# Swapping side chains in a minibinder against VapC

The surface covered by this 85-residue minibinder was a largely hydrophobic stretch of VapC, a bacterial tRNA(fMet)-specific endonuclease. It took in the target's first strand, the helices beside it and a helix near the C terminus. All structures and outcomes described here were computed, and none was measured.

Target sequence: MILCDTNIFIEQYKGNLIIVDELKQIEAKNIAVSSITSAELYFGARNKVELLLIQRHLASLTQIPLNESISRLFCS

Starting binder: MSKLSEEIFKQLSEQGVDASNLGDAKDKDYKGALMAYAFALASGAKILSLDSYEKSKSPNSRIFPFKVKIGDKIKNMRYWHYFRQ

Here is the predicted structure of the unmutated complex.
């Protein structure tokens, strides 16, 4: 199980072949995403089509909930 | 000095984990290690150990392996951090 930060997904969506290939080898069932990263990716979406594609992609991954004290500090 | 690092250090200290070396900005400021701790703590896990980072094929990223205890199970987790340019 590997937790990926927001920039890993941004690089994947930009087509960074090194990142894309590593994520493909790891496989989606072994990839995790935090609620903070999900929010950052959703807010970065340029339109509804991109938002839906991001939502569908992240829904295939393992979701990691965060406690409130740590989560608030990410938003500061 | 960041509010995030202070909270991480506090929660690690409450769990009895010595992370003084990882809270020192002089250790080349690998935010990835702090974020790995933050995600582990935010998941309700206890951090048992932190290993040195692994190189990914991407030169702008690091993979931080760590061991956590969730309930009675010990799990090996990894955090993939990408450095901003």

The binder's third strand paired with the backbone of target M1, L3 and D5, while its first two helices lay against target I70, L73 and F74. Each design was compared with the reference, the best binder up to that point. Residues belong to the binder unless marked as the target's.

## 1. M35F+A42D+W80R+H81N

M35 touched target F74, A42 sat against target L66 and I70, and H81 hydrogen-bonded to target D5. W80 filled a hydrophobic patch around target I2, I8, I19 and L23. Predicted binding was weaker, with no reliable pose. Putting charges at two greasy sites was a plausible cause.

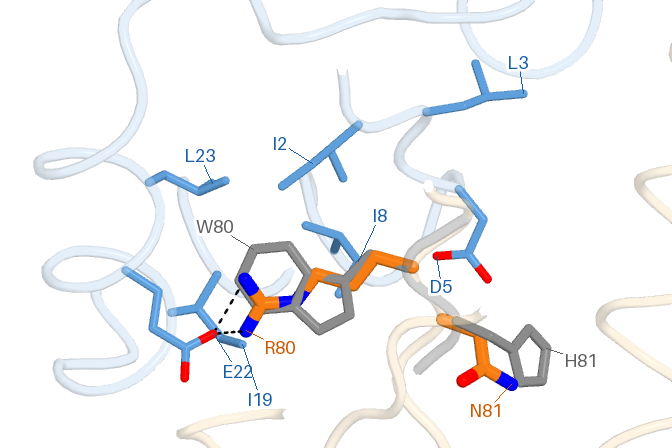
W80R and H81N near target I2, D5, I8 and L23, with old side chains gray, new ones orange and target residues blue. In every panel, a dashed line is a polar contact in that particular model; the description keeps to bonds found in a majority of the models.

## 2. S13K

S13, in the first helix, had no lasting contact with the target. The calculation was indifferent to this swap. Lysine made no contact either, and Q11 lost its hold on target S69 and I70 at no evident cost.

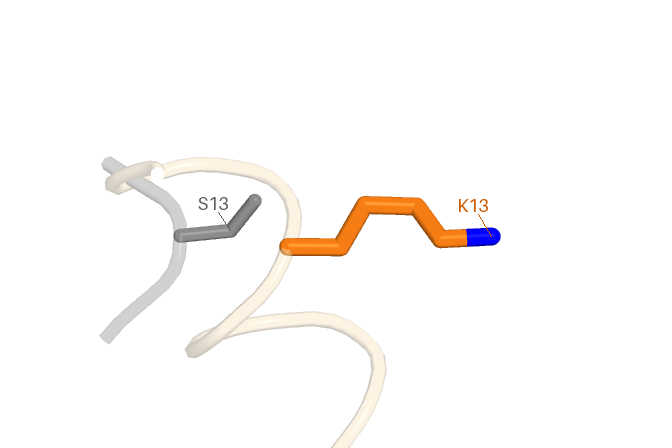
S13K, with no target residue close enough to draw.

## 3. A42I

Besides touching target L66 and I70, A42 made a backbone hydrogen bond with target N67. Predicted binding stayed about the same. Isoleucine reached target F74 but gave up that bond, so gain and loss may have cancelled. Alanine was kept.

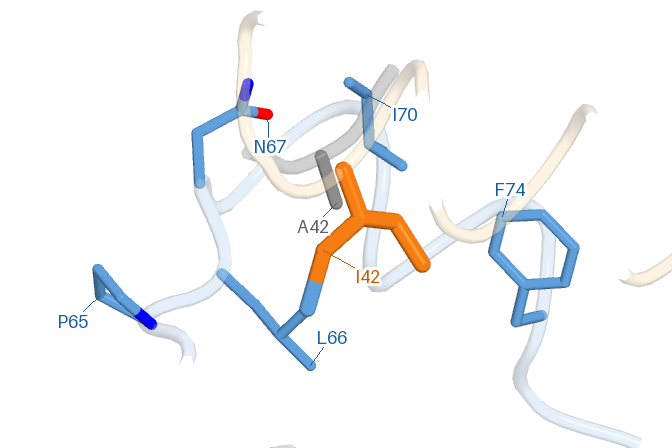
A42I beside target L66, N67, I70 and F74.

## 4. A42H+S58Y+I63W+W80L

A42 and W80 occupied their hydrophobic sites, I63 touched target I2, and S58 grazed target I18, I19 and E22. The calculation disfavored the combination and could not place it with confidence. Leucine probably covered too little of the tryptophan's patch, though three larger side chains arrived with it.

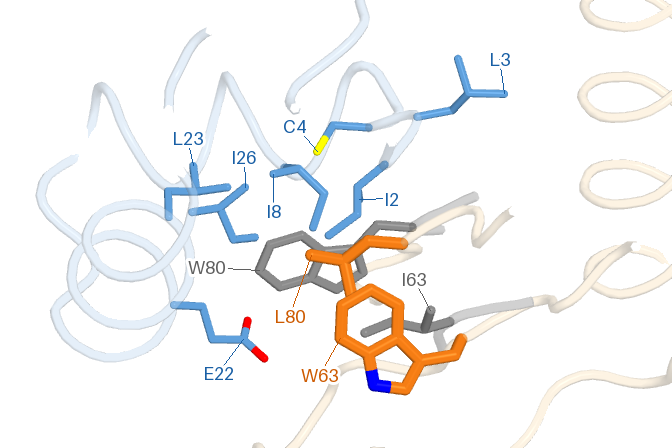
W80L and I63W near target I2, I8 and L23.

## 5. F39I+S43A+S58D+R84D

F39 rested on target L3, S34 and F74. The others made only glancing contacts: S43 near target P65, S58 near target I18, and R84 at target N7. These swaps were predicted to strengthen binding, and the design became the reference.

D58 hydrogen-bonded to target N16 and settled against target I18 and I19, while D84 hydrogen-bonded to target N7. I39 kept only target L3, and A43 remained marginal. Carboxylates pair well with asparagine amides, so the new bonds may explain the gain, although no swap was tested alone.

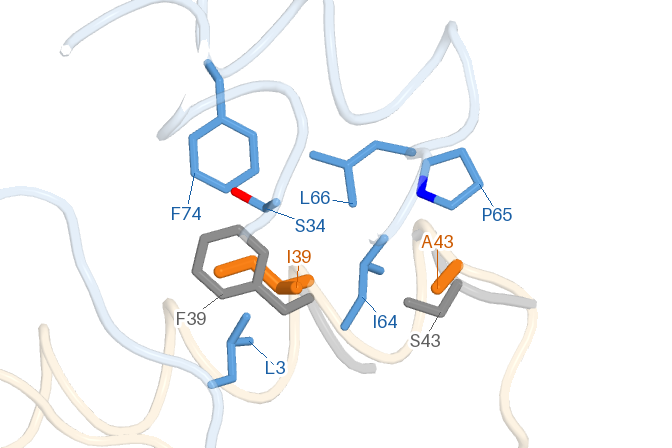
F39I and S43A near target L3, S34, I64 and F74.

## 6. L41V+A42Q+W80L

L41 brushed target N67 and I70, A42 bonded to the backbone of target N67, and W80 lay in its patch. Predicted binding was much weaker. No dependable pose emerged, perhaps because the large ring was gone and a polar side chain crowded position 42.

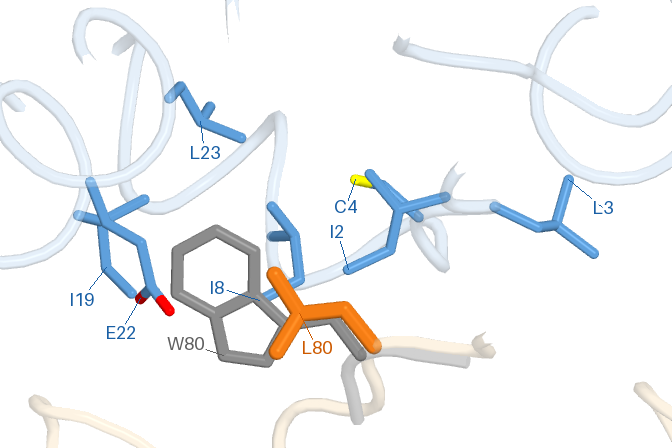
W80L facing target I2, C4, I8, I19 and L23.

## 7. A25L+M35Q+K57S+W80L

A25 made no steady contact, M35 touched target F74, K57 leaned on target E22, and W80 spanned the hydrophobic patch. The calculation strongly disfavored this design and left its pose uncertain. W80L was the swap shared with designs 4 and 6, which made it the leading suspect.

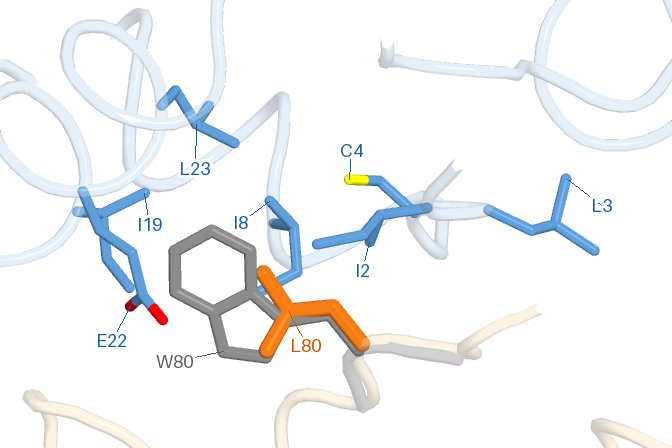
W80L among target I2, I8, I19, E22 and L23.

## 8. A42D+Y79H+Y82L+D84R

A42 adjoined target L66, Y79 lay on target L3 and D5, Y82 covered target N7, I8 and E11, and D84 bonded to target N7. Together the swaps were predicted to weaken binding sharply. Without a trustworthy pose, the lost tyrosine rings, the charge at 42 and the removal of D84 all remained possible causes.

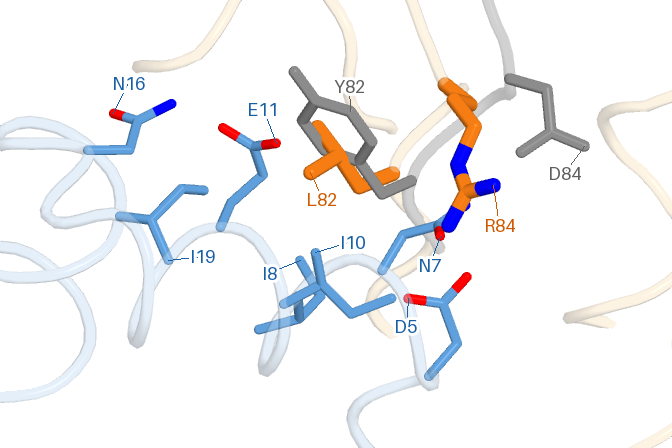
Y82L and D84R near target N7, I8 and E11.

## 9. L4Q+S56A+K57P+D58I

L4 touched target L73 and F74. In the loop, S56 skimmed target E22, K57 bonded to it through the backbone, and D58 bonded to target N16. Predicted binding was weaker, and the pose was unresolved. Proline lacks a backbone NH and isoleucine has no polar tip, so the loop may have lost both anchors.

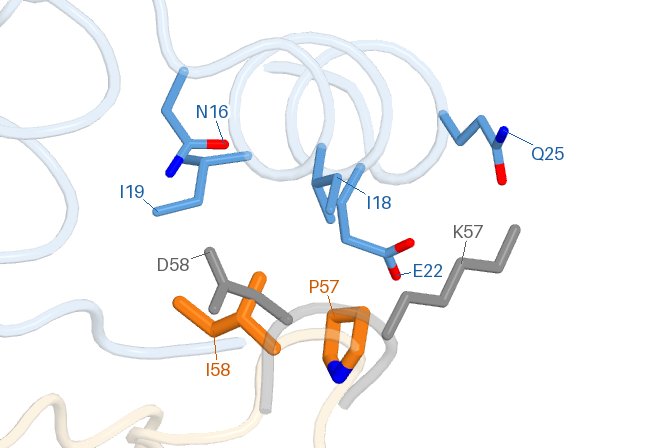
D58I and K57P near target N16, I18, I19 and E22.

## 10. E6K+I8V+L50I+I70K

None of these four binder residues touched the target consistently. The calculation strongly favored the set, which became the reference.

Of the new side chains, only V8 came near, grazing target I70. Elsewhere, L4 and E7 gained contact with target I70 as A42 lost it, and I39 reached target F74. The helices may have seated better, but the contacts did not reveal which swap mattered.

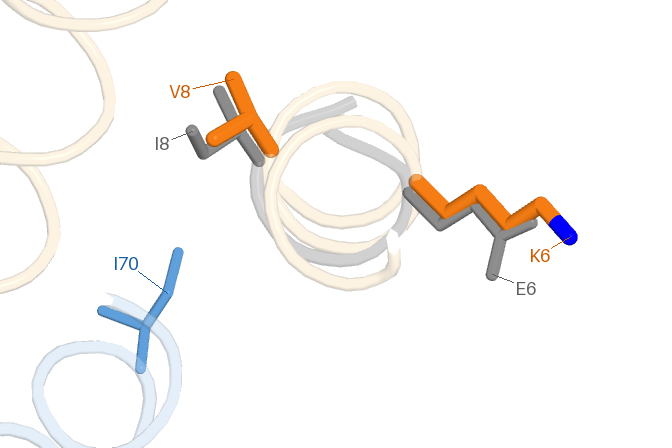
I8V and E6K in the binder, with target I70.

## 11. L41R+A42L+N76A+Y79H

L41 now rested on target I70, and A42 nestled among target L66, S71 and F74, with backbone bonds to target N67 and E68. N76 grazed target M1, and Y79 covered target L3 and D5. Predicted binding was far weaker, with no convincing pose. Extra bulk at 42 may have disturbed the close backbone approach, among other possible causes.

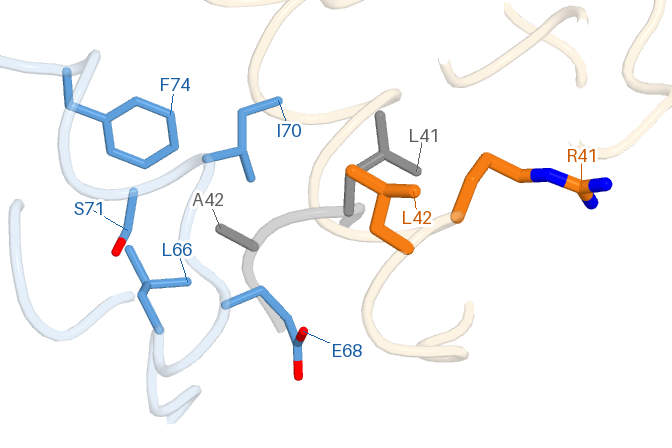
A42L and L41R laid onto the earlier design's pose, near target L66, I70, S71 and F74.

## 12. A36G

A36, in the second helix, had no persistent target contact. This single swap was predicted to strengthen binding and was carried forward. G36 lightly touched target L3, and I39 gained target S34. Glycine usually destabilizes a helix, but here removing a methyl group may have allowed a closer fit.

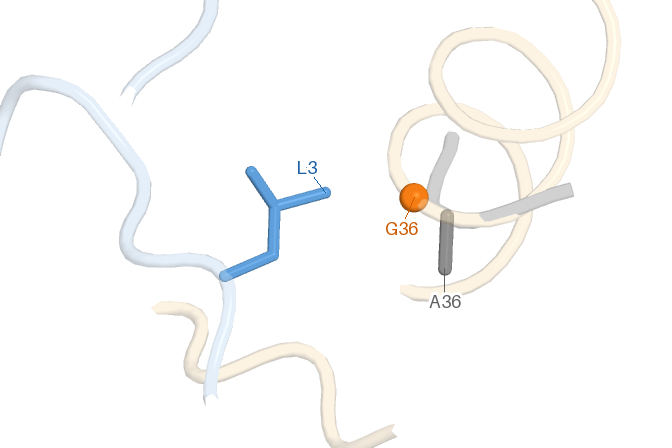
A36G near target L3.

## 13. E7D+Q11V+R78A+Y79D

E7 lay against target I70 and L73, and Q11 grazed target I70. On the strand, R78 touched target I2 and Y79 covered target L3 and D5. The calculation heavily disfavored these swaps.

A78 kept its backbone bonds but lost target I2, D79 hardly reached target L3, and D7 lost target I70. V11 made no steady contact. Strand pairing apparently could not make up for the missing side-chain packing.

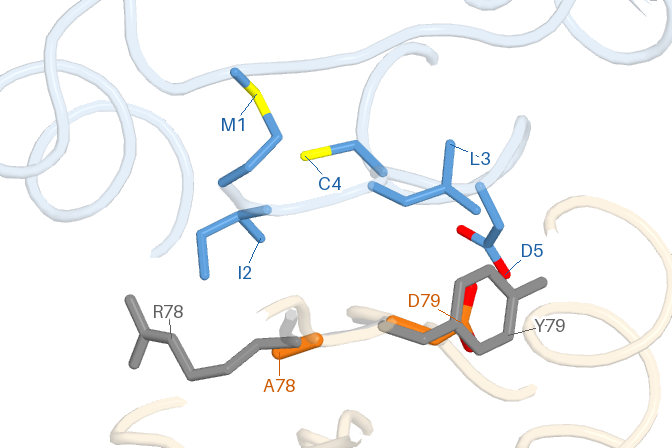
R78A and Y79D along target M1 to D5.

## 14. A19L+D27S+D29E

A19 and D27 sat in loop positions and D29 in the second helix, all without steady target contacts. Predicted binding was stronger, making this the new reference. The replacements also stayed off the target, while H81 gained packing on target D5 and I39 lost target S34. These small shifts did not explain the gain.

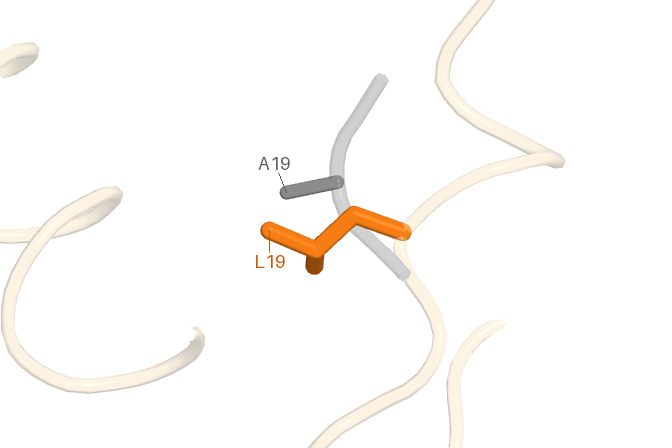
A19L, with no target residue within drawing range.

## 15. Y82F

Y82 covered target N7, I8 and E11 and made backbone hydrogen bonds to target D5 and N7. Predicted binding was essentially unchanged, and tyrosine stayed. Phenylalanine preserved all these contacts, suggesting that the hydroxyl contributed little.

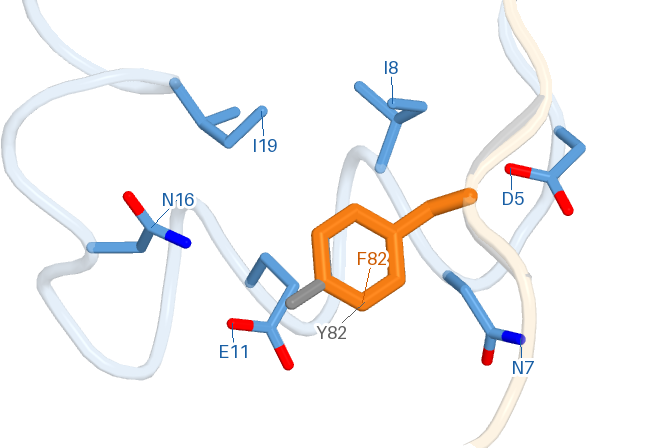
Y82F beside target D5, N7, I8 and E11.

## 16. I39F+Y79F+W80R

I39 touched target L3 and F74, Y79 lay on target L3 and D5, and W80 filled its patch. The trio was predicted to weaken binding greatly.

F39 added contacts and F79 kept the tyrosine's. R80 formed a salt bridge with target E22 but lost target I2, C4, I19 and L23. The charge pair was probably a poor trade for so much hydrophobic burial.

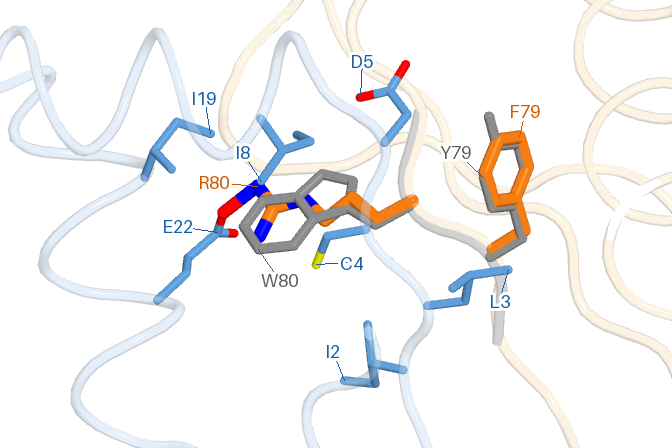
W80R and Y79F near target I2, L3, I8, I19 and E22.

## 17. E7P+I39L+A42I+D58N

E7 touched target I70 and L73, I39 and A42 both met target F74, and D58 bonded to target N16. The design was strongly disfavored by the calculation.

P7 barely reached target L73, L39 lost target F74, and N58 lost the hydrogen bond. I42 gained packing but dropped the backbone bond to target E68. Since A42I had been neutral on an earlier reference, proline distorting the first helix was a likelier culprit, consistent with L4 losing target I70 and L73.

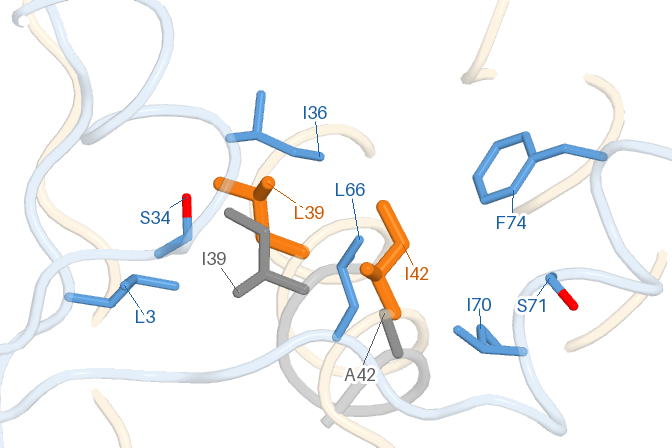
A42I and I39L near target L3, L66, I70 and F74.

## 18. K3I+I39R+L41Q+Y79E

K3 skimmed target L73, I39 touched target L3 and F74, L41 rested on target I70, and Y79 covered target L3 and D5. Predicted binding was much weaker.

R39 formed a salt bridge with target E40 but left target L3. Q41 only brushed target I70, the binder's I3 made no steady contact, and E79 put a negative charge beside target D5. Repulsion and poorer packing probably outweighed the new charge pair.

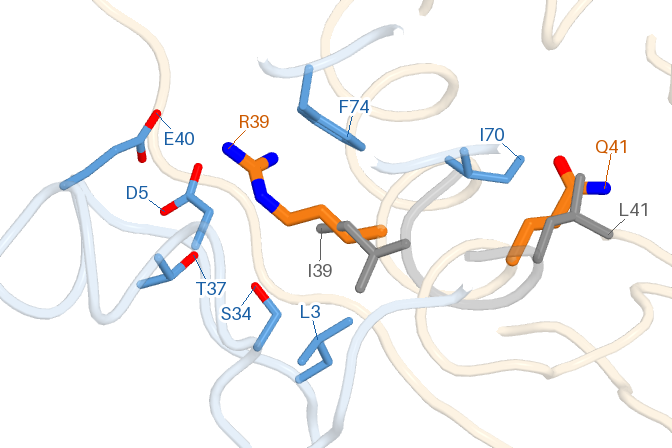
I39R and L41Q near target L3, E40, I70 and F74.

## What this target wants from a binder

Design 14 was the best overall, with a confidently modelled interface and much stronger predicted binding than the start. It combined the swaps from designs 5, 10, 12 and 14.

Final binder: MSKLSKEVFKQLSEQGVDLSNLGDAKSKEYKGALMGYAIALAAGAKILSIDSYEKSKDPNSRIFPFKVKKGDKIKNMRYWHYFDQ

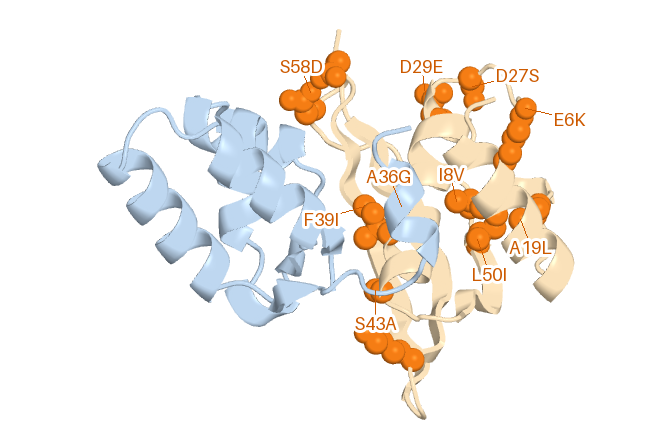
The final complex, with the target pale blue, the binder pale orange and side chains that differ from the start as orange spheres.

The predictions favored a binder strand paired with the target's first strand and carrying aromatic side chains. Tryptophan at 80 covered the patch around target I2, I8, I19 and L23, and every design replacing it fared worse, though always with other swaps present. Tyrosine suited 79, and either tyrosine or phenylalanine served at 82.

Against target I70, L73 and F74, the calculation favored hydrophobic L4, M35, I39 and L41, with small A42 close to the backbone of target N67 and E68. Glycine at 36 was the only gain isolated to one swap. At the rim, the favored designs carried aspartates at 58 and 84, bonded to target N16 and N7.

The predictions argued against trading hydrophobic packing for salt bridges, placing an acid beside target D5, putting polar side chains at 42 or introducing proline into the first helix. Each of these lessons came from combined swaps and remains an inference.